Q: How does a binder grip a site where large aromatic side chains, which favor close nonpolar packing, sit beside an acid and backbone groups that need polar partners? That is the problem posed by this DUF732 domain-containing protein from Pseudonocardiaceae.

The target sequence is: MSTTTRRLLSACVLASTLFPLVGAPAMADTVTGVYHGSGYSDWGFAIHYARAQAGQRAAADGFAYEDCVETETVIRMFEAHVTWECTRET

The starting binder, a nanobody numbered sequentially along its chain, is: EVQLVESGGGLVQPGGSLRLSCAASDYTISTLDVGWYRQAPGKGREFVAAIAVSGLTNYADSVKGRFTISRDNSKNTVYLQMNSLRAEDTAVYYCAARRPGQFGSAYWGQGTQVTVSS

Modelled complex:
């Protein structure tokens, strides 16, 4: 049956299903950044200032809020520190 | 130098209300965090409420639900609305202002007396 030979050639052409694996450029086209923020307040605003600073720094590099994850949070009596890890596609 | 003037204190019965004002005359208060403290006779000065430049607020547990801090930048003034006043709220109330993120130092007003008495 010539269909079997065509299925082998179609499987070689359907190895173009391998083409999506080879042409999955998302990993090559991402941008990441790590941003620290610090805040100080004896009125309870330290964590908000820390997050605002990290967010402002991330935004300066073109990250939206939803691109970022807070990976570290340190809260002391009158200070707070955060680390944001941000990822976006170009 | 920032100069702050408190006003709106007075004598009020328990359950009554007062609105305190903190006005700045030599500086734009909208660029400052503003807080209220109070000091009763024979006691230390205690935190009451604060409002950040962003509009975020914080309150001492003893006043939550009864007091509201607010800001009117067009009048260069911060308010403390005090409702459901109690005898324990009797104190001299002080306004303090500082730059966002500044710690430990503040500009202070002269204070305004609040007396809650039957």
């Amino acid at each position: 049956m010539s269909t079997t030979t065509r299925r082998l050639l179609s499987a070689c052409v359907l190895a173009s299903t391998l083409f999506p694996l080879v042409g999955a450029p998302a990993m090559a086209d991402t941008v990441t950044g790590v941003y620290h923020g610090s805040g100080y307040s004896d009125w309870g605003f330290a964590i908000h200032y820390a997050r605002a600073q990290a967010g402002q720094r991330a935004a300066a590099d073109g990250f939206a809020y939803e691109d970022c994850v807070e990976t570290e949070t340190v809260i002391r009596m009158f200070e707070a520190h955060v680390t944001w890890e941000c990822t976006r596609e170009t | 130098e920032v100069q702050l003037v408190e006003s709106g204190g007075g004598l009020v019965q328990p359950g009554g209300s007062l609105r305190l004002s903190c006005a700045a005359s030599d500086y734009t208060i909208s660029t400052l965090d503003v807080g209220w403290y109070r000091q009763a006779p024979g006691k230390g000065r205690e935190f009451v409420a604060a409002i950040a430049v962003s509009g975020l607020t914080n309150y001492a547990d003893s006043v939550k639900g009864r007091f509201t801090i607010s800001r009117d930048n067009s009048k260069n003034t911060v308010y403390l609305q005090m409702n459901s006043l109690r005898a324990e709220d009797t104190a001299v109330y002080y306004c303090a202002a500082r730059r966002p993120g500044q710690f430990g130092s503040a500009y202070w007003g002269q204070g305004t007396q609040v007396t809650v008495s039957s």

A: The site runs from a strand carrying the target's Tyr40 and Ser41, through a loop with Asp42 and Trp43, into a helix with Phe45, His48 and Tyr49. Phe78 lies on another loop. All structures here, and all verdicts on whether binding rises, falls or holds, are computed rather than measured. Each step is compared with the parent sequence, the best design so far.

Q: The binder's Gln102, in CDR3, makes no steady target contact. True or false: Q102P would boost affinity.

A: False; predicted affinity goes down. Pro102 packs against the target's Tyr40, but the binder's Ala96 loses Trp43, and its Phe103 loses Asp42 and Phe78. Proline's rigid backbone probably reshapes the loop.

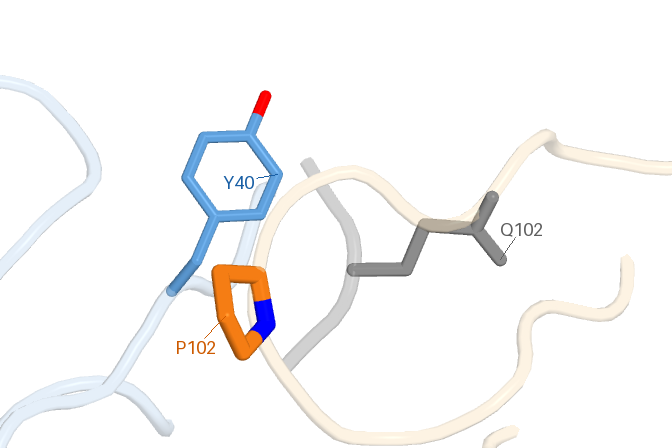
Q102P near the target's Tyr40, with the old binder laid onto the new pose (old side chain gray, new orange, target residues blue). Here and below, any dashes link polar atoms that lie close in one sampled model; the text goes by what most predictions agree on, which may be fewer bonds.

Q: The binder's Ala50, in CDR2, rests against the target's Trp43 and Phe45. Could A50V strengthen binding?

A: No, predicted binding falls sharply, and no reliable pose emerges. The space beside those rings may fit little more than a methyl group.

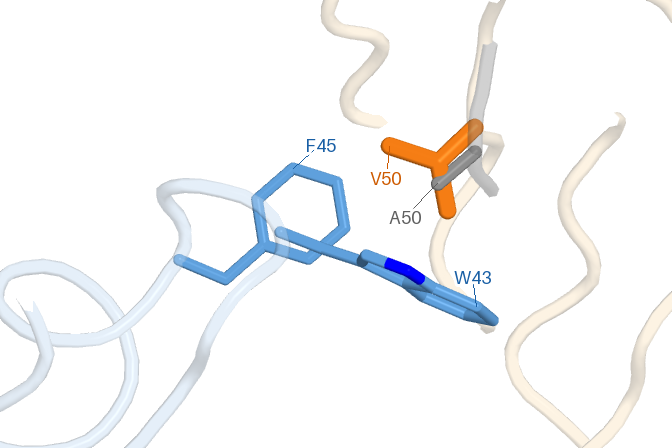
A50V with the target's Trp43 and Phe45.

Q: Also in CDR2, Leu56 lies against the target's Phe45 and His48. Does L56I, combined with A50L at the Trp43 and Phe45 contact, leave affinity intact?

A: No, predicted affinity drops steeply, with no dependable placement of the binder. Crowding at position 50 would fit the valine result, though Ile56 may contribute.

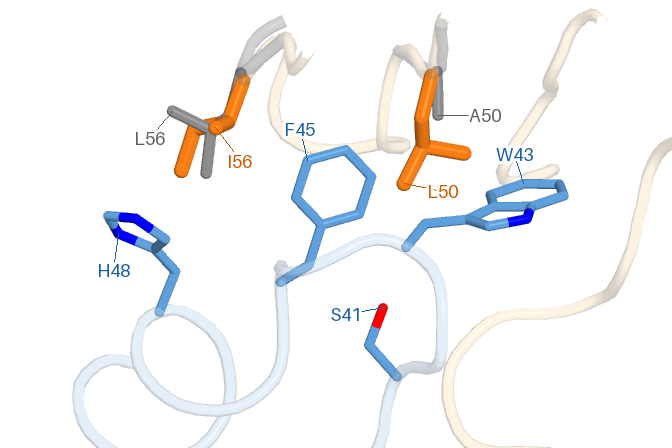
A50L and L56I laid onto the earlier design's pose, with the target's Ser41, Trp43, Phe45 and His48.

Q: The binder's Ile51, in CDR2, only grazes Phe45, while Leu56 meets both Phe45 and His48. Would you expect I51L with L56R to destabilise the complex?

A: Yes, the modelled complex is less stable. Leu51 still grazes Phe45, and Arg56 keeps Phe45 but loses His48. A long, charged side chain may suit this aromatic patch poorly, but neither replacement is isolated.

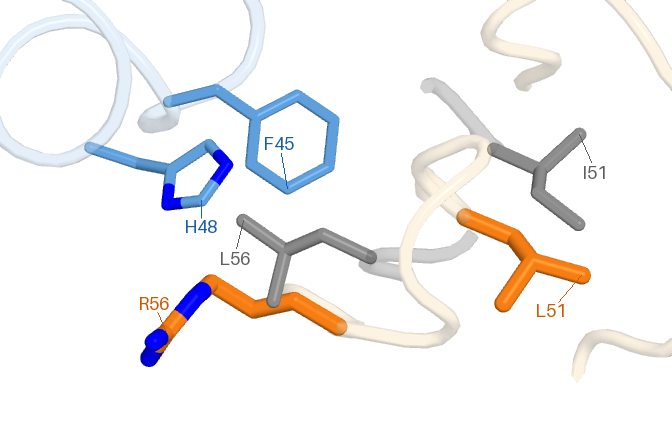
I51L and L56R with the target's Phe45 and His48.

Q: True or false: L56H alone, at that same contact with Phe45 and His48, would boost affinity.

A: False; predicted affinity stays about level. His56 packs against both target residues, so its ring can apparently stand in for leucine. The parent sequence is kept.

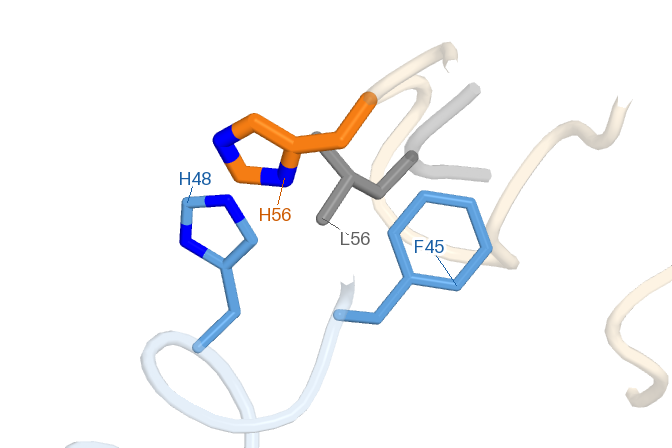
L56H with the target's Phe45 and His48.

Q: In CDR3, Arg98 forms a salt bridge with the target's Asp42 and leans on Trp43, while Phe103 covers Ser41, Asp42 and Phe78. Could R98Q with F103Y strengthen binding?

A: Yes, predicted binding improves, and this becomes the parent sequence. Gln98 hydrogen-bonds to Asp42 and stays against Trp43. Tyr103 keeps the phenylalanine's contacts and adds Tyr40. A neutral partner seems sufficient for Asp42, and the wider packing may help, but the credit cannot be divided.

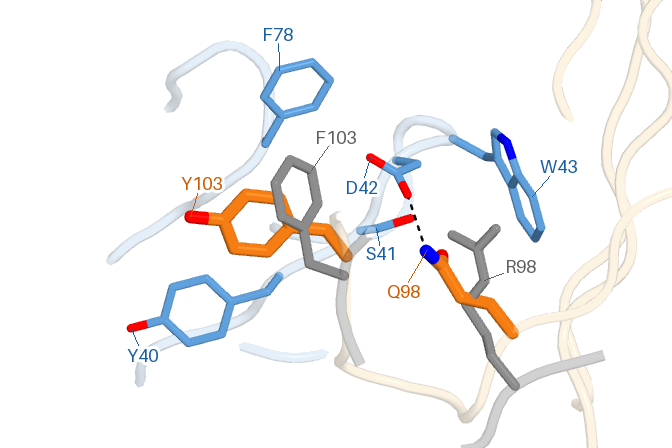
R98Q and F103Y with the target's Tyr40, Ser41, Asp42, Trp43 and Phe78.

Q: Gly101, in CDR3, only brushes the target's Tyr40 and Tyr49. Does G101P, together with L56G at the Phe45 and His48 contact, leave affinity intact?

A: No, predicted affinity drops heavily, and the pose becomes uncertain. Glycine removes the side chain that covered the helix, and proline restricts CDR3. Either could be responsible.

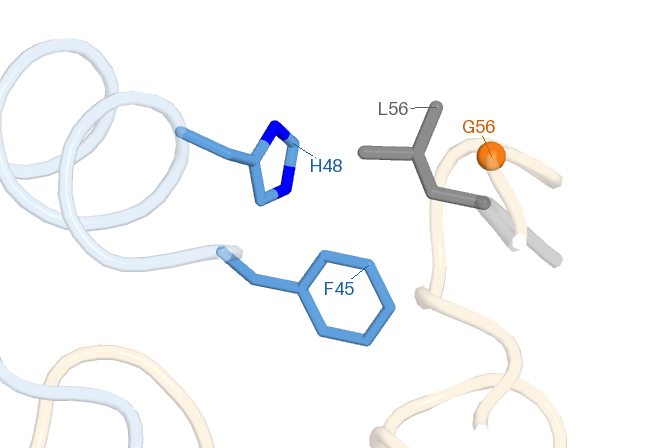
L56G with the target's Phe45 and His48.

Q: Would you expect G101N alone, at that light contact with Tyr40 and Tyr49, to destabilise the complex?

A: No, the complex is predicted to be more stable, and Asn101 joins the parent sequence. It hydrogen-bonds to the backbone of the target's Tyr40 and packs against Tyr49. The binder's Gln102 also gains a backbone-to-backbone hydrogen bond with Tyr40. The small amide probably fastens CDR3 to the target's strand.

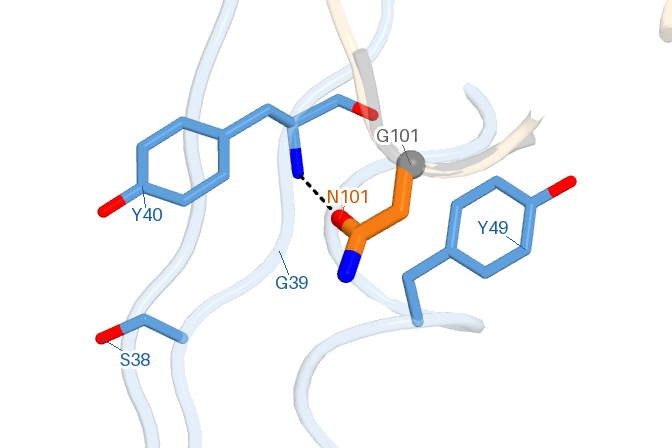
G101N with the target's Ser38, Gly39, Tyr40 and Tyr49.

Q: True or false: N101V, replacing the asparagine that now engages Tyr40 and Tyr49, would boost affinity.

A: False; predicted affinity falls sharply. Val101 finds no lasting contact, Gln102 loses its bond to Tyr40, and Tyr103 loses the target's Ser41 and Asp42. Valine's side chain cannot hydrogen-bond, and its branching may also distort the loop.

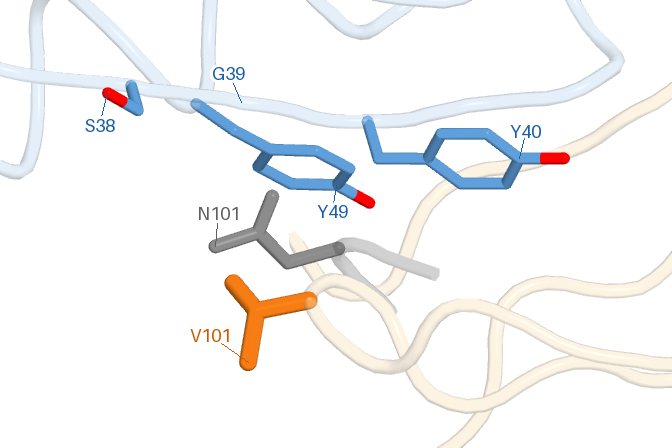
N101V with the target's Ser38, Gly39, Tyr40 and Tyr49.

Q: Asp33, in CDR1, touches the target's Trp43 and hydrogen-bonds to Tyr49, on which Pro100 of CDR3 also rests. Could D33A with P100D strengthen binding?

A: No, predicted binding weakens greatly. Ala33 keeps Trp43 but loses the hydrogen bond, while Asp100 both packs against Tyr49 and bonds to it. The contacts alone do not explain so large a loss; the position of the acid or the stiffness of proline may matter.

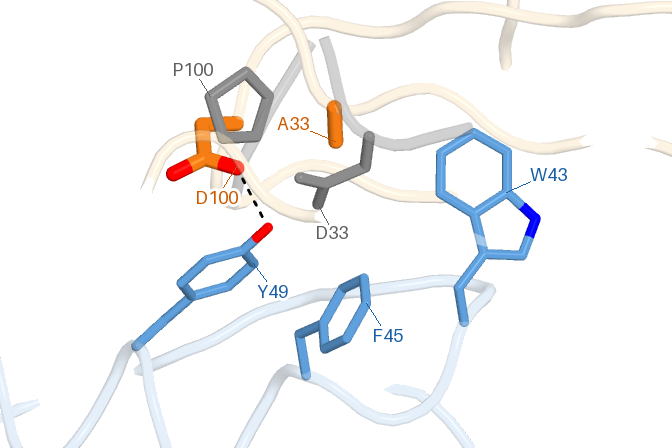
D33A and P100D with the target's Trp43, Phe45 and Tyr49.

Q: Ile29, in CDR1, has no regular contact with the target. Does I29L leave affinity intact?

A: Yes, predicted affinity is essentially intact. Leu29 also stays off the target, as might be expected of so conservative a replacement. The parent sequence stands.

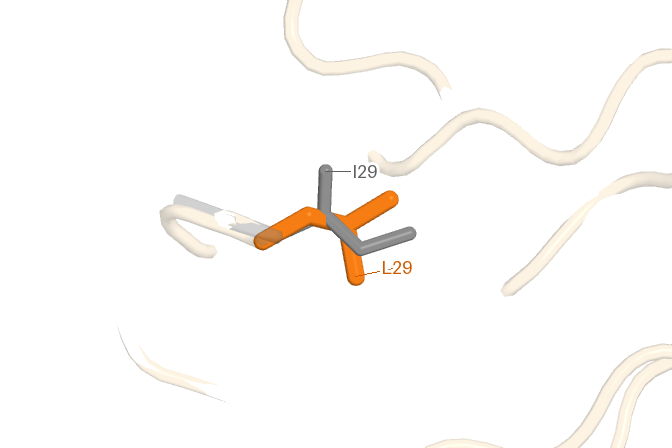
I29L, with no target residue close enough to draw.

Q: The binder's Tyr103 spreads over Tyr40, Ser41, Asp42 and Phe78. Would you expect Y103T to destabilise the complex?

A: No, computed stability stays about the same. Thr103 keeps Tyr40 and hydrogen-bonds to Asp42, which may offset the lost packing on Ser41 and Phe78. A ring seems optional here, though the parent sequence retains tyrosine.

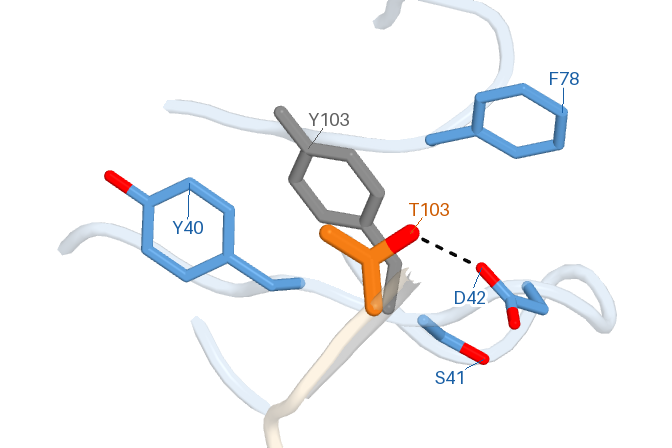
Y103T with the target's Tyr40, Ser41, Asp42 and Phe78.

Q: Gly35, in CDR1, makes only glancing contact with the target's Trp43. True or false: G35R would boost affinity.

A: False; predicted affinity goes far down, with no credible pose. Glycine probably leaves room for the tryptophan ring, and arginine would fill that space.

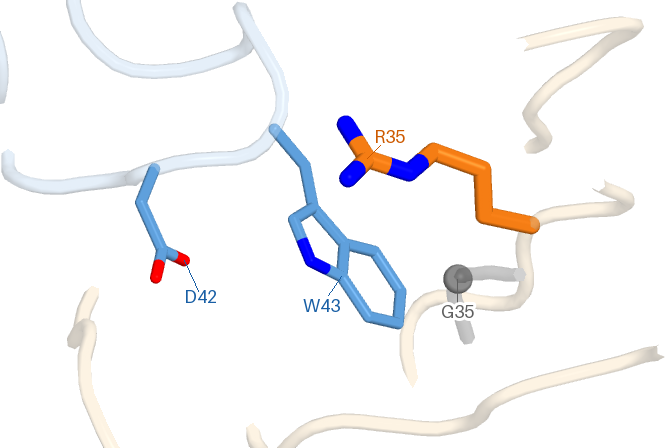
G35R with the target's Asp42 and Trp43.

Q: Could L56M, replacing the leucine against Phe45 and His48, strengthen binding?

A: No, predicted binding stays roughly level. Met56 reaches both target residues, its flexible nonpolar chain presumably doing leucine's job. Leucine stays in the parent sequence.

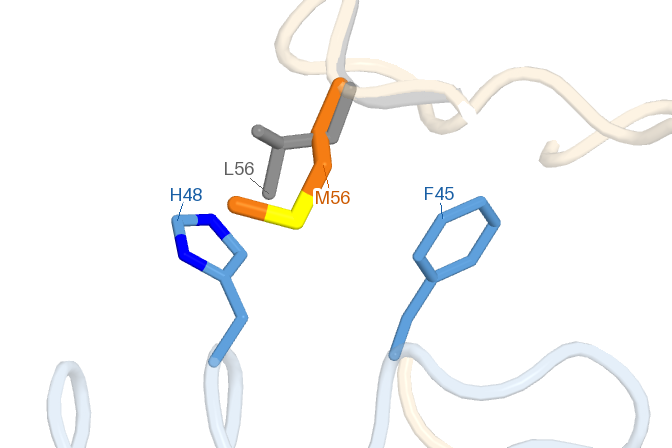
L56M with the target's Phe45 and His48.

Q: Ser54, in CDR2, skims the target's His48, while Asn101 bonds to the Tyr40 backbone and packs against Tyr49. Does S54G with N101G leave affinity intact?

A: No, predicted affinity drops. Gly54 has no steady contact, Gly101 only brushes the two tyrosines, and Gln102 loses its backbone bond to Tyr40. This reverses the earlier gain at position 101, which is the likelier cause, although S54G is not tested alone.

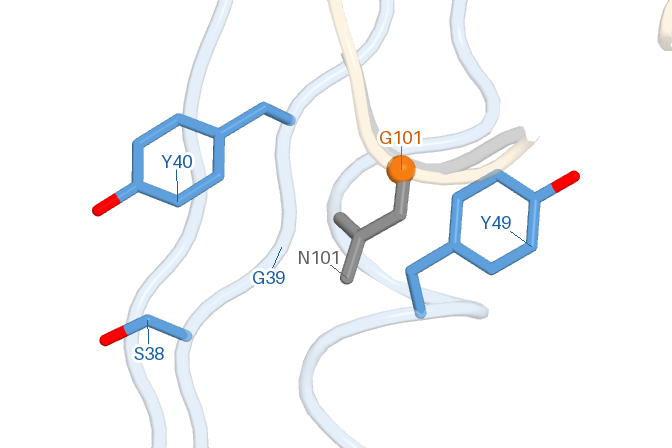
N101G with the target's Ser38, Gly39, Tyr40 and Tyr49.

Q: Ala52, in CDR2, sits against the target's Phe45, and Tyr103 against Tyr40, Ser41, Asp42 and Phe78. Would you expect A52F with Y103F to destabilise the complex?

A: Yes, the modelled complex is much less stable and has no trustworthy pose. The starting binder docks with Phe103, so suspicion falls on Phe52 crowding the target's Phe45, but that is an inference.

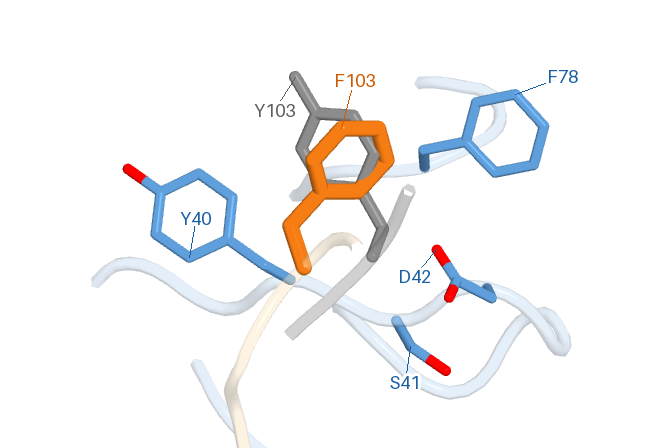
Y103F with the target's Tyr40, Ser41, Asp42 and Phe78.

Q: Asp33 meets Trp43 and Tyr49, and Tyr103 covers the patch from Tyr40 to Asp42, plus Phe78. True or false: D33Y with Y103M would boost affinity.

A: False; predicted affinity falls steeply, and the binder cannot be placed with confidence. Since position 103 tolerates threonine, a bulky Tyr33 beside the target's Trp43 is the more plausible cause, though methionine may share the blame.

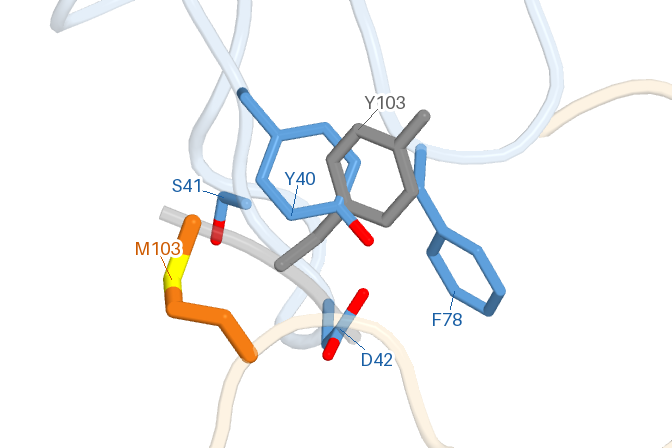
Y103M with the target's Tyr40, Ser41, Asp42 and Phe78.

Q: Asn101 holds the Tyr40 backbone and Tyr49, beside Tyr103 on Tyr40, Ser41, Asp42 and Phe78. Could N101F with Y103R strengthen binding?

A: No, predicted binding is much weaker. Phe101 keeps only Tyr49, while Arg103 packs against Tyr40 and forms a salt bridge with the target's Glu79. The backbone hydrogen bonds from the binder's Gln102 to Tyr40 and Gly104 to Asp42 both disappear. The new charge pair apparently cannot make up for loosening CDR3 from the target.

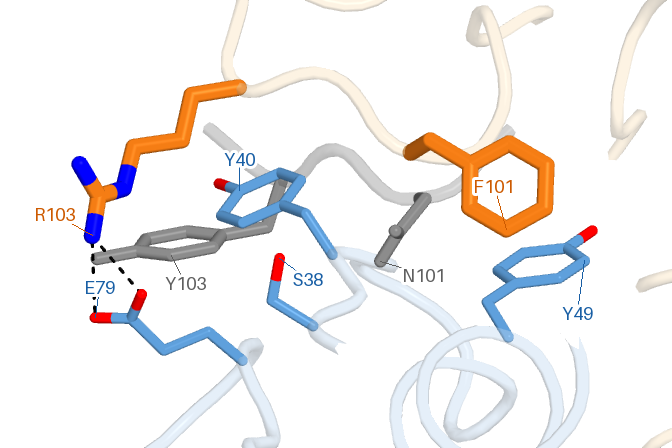
N101F and Y103R with the target's Ser38, Tyr40, Tyr49 and Glu79, the old binder laid onto the new pose.

Q: Which design comes out best overall?

A: The one carrying R98Q, G101N and F103Y. It is predicted to bind far better than the start, with moderate confidence in its interface.

Its sequence is: EVQLVESGGGLVQPGGSLRLSCAASDYTISTLDVGWYRQAPGKGREFVAAIAVSGLTNYADSVKGRFTISRDNSKNTVYLQMNSLRAEDTAVYYCAAQRPNQYGSAYWGQGTQVTVSS

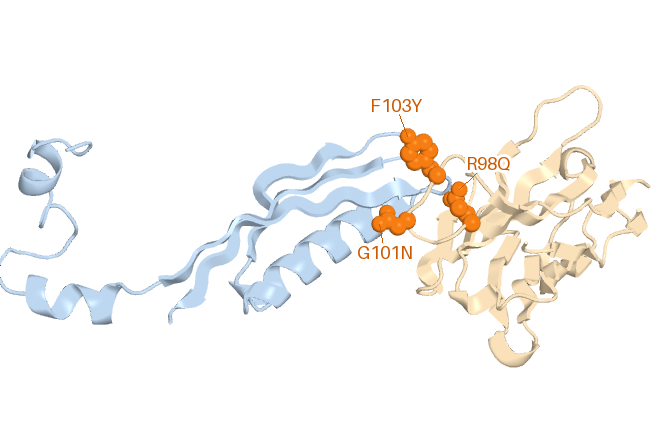
The final complex, with the target pale blue, the binder pale orange and the side chains that differ from the start as orange spheres.

Q: What does this target want from a binder?

A: The predictions favor a snug pocket for the target's Trp43, lined by the binder's Asp33, Tyr37, Phe47, Ala50, Ala96 and Gln98, with hydrogen bonds from Tyr37 and, to the tryptophan's backbone, from Asn58. They favor small residues at binder positions 35, 50 and 52, around Trp43 and Phe45. Leucine, histidine or methionine at 56 can cover Phe45 and His48, and every design in the improving line keeps Asp33 and Pro100 against Tyr49.

In CDR3, they favor Asn101 bonding to the target's Tyr40 backbone, supported by backbone bonds from Gln102 and Gly104. Neutral Gln98 serves Asp42, and either tyrosine or threonine suits 103. They argue against added bulk near Trp43 and Phe45, proline at 102, nonpolar replacements at 101, and new contacts gained at the cost of those backbone hydrogen bonds.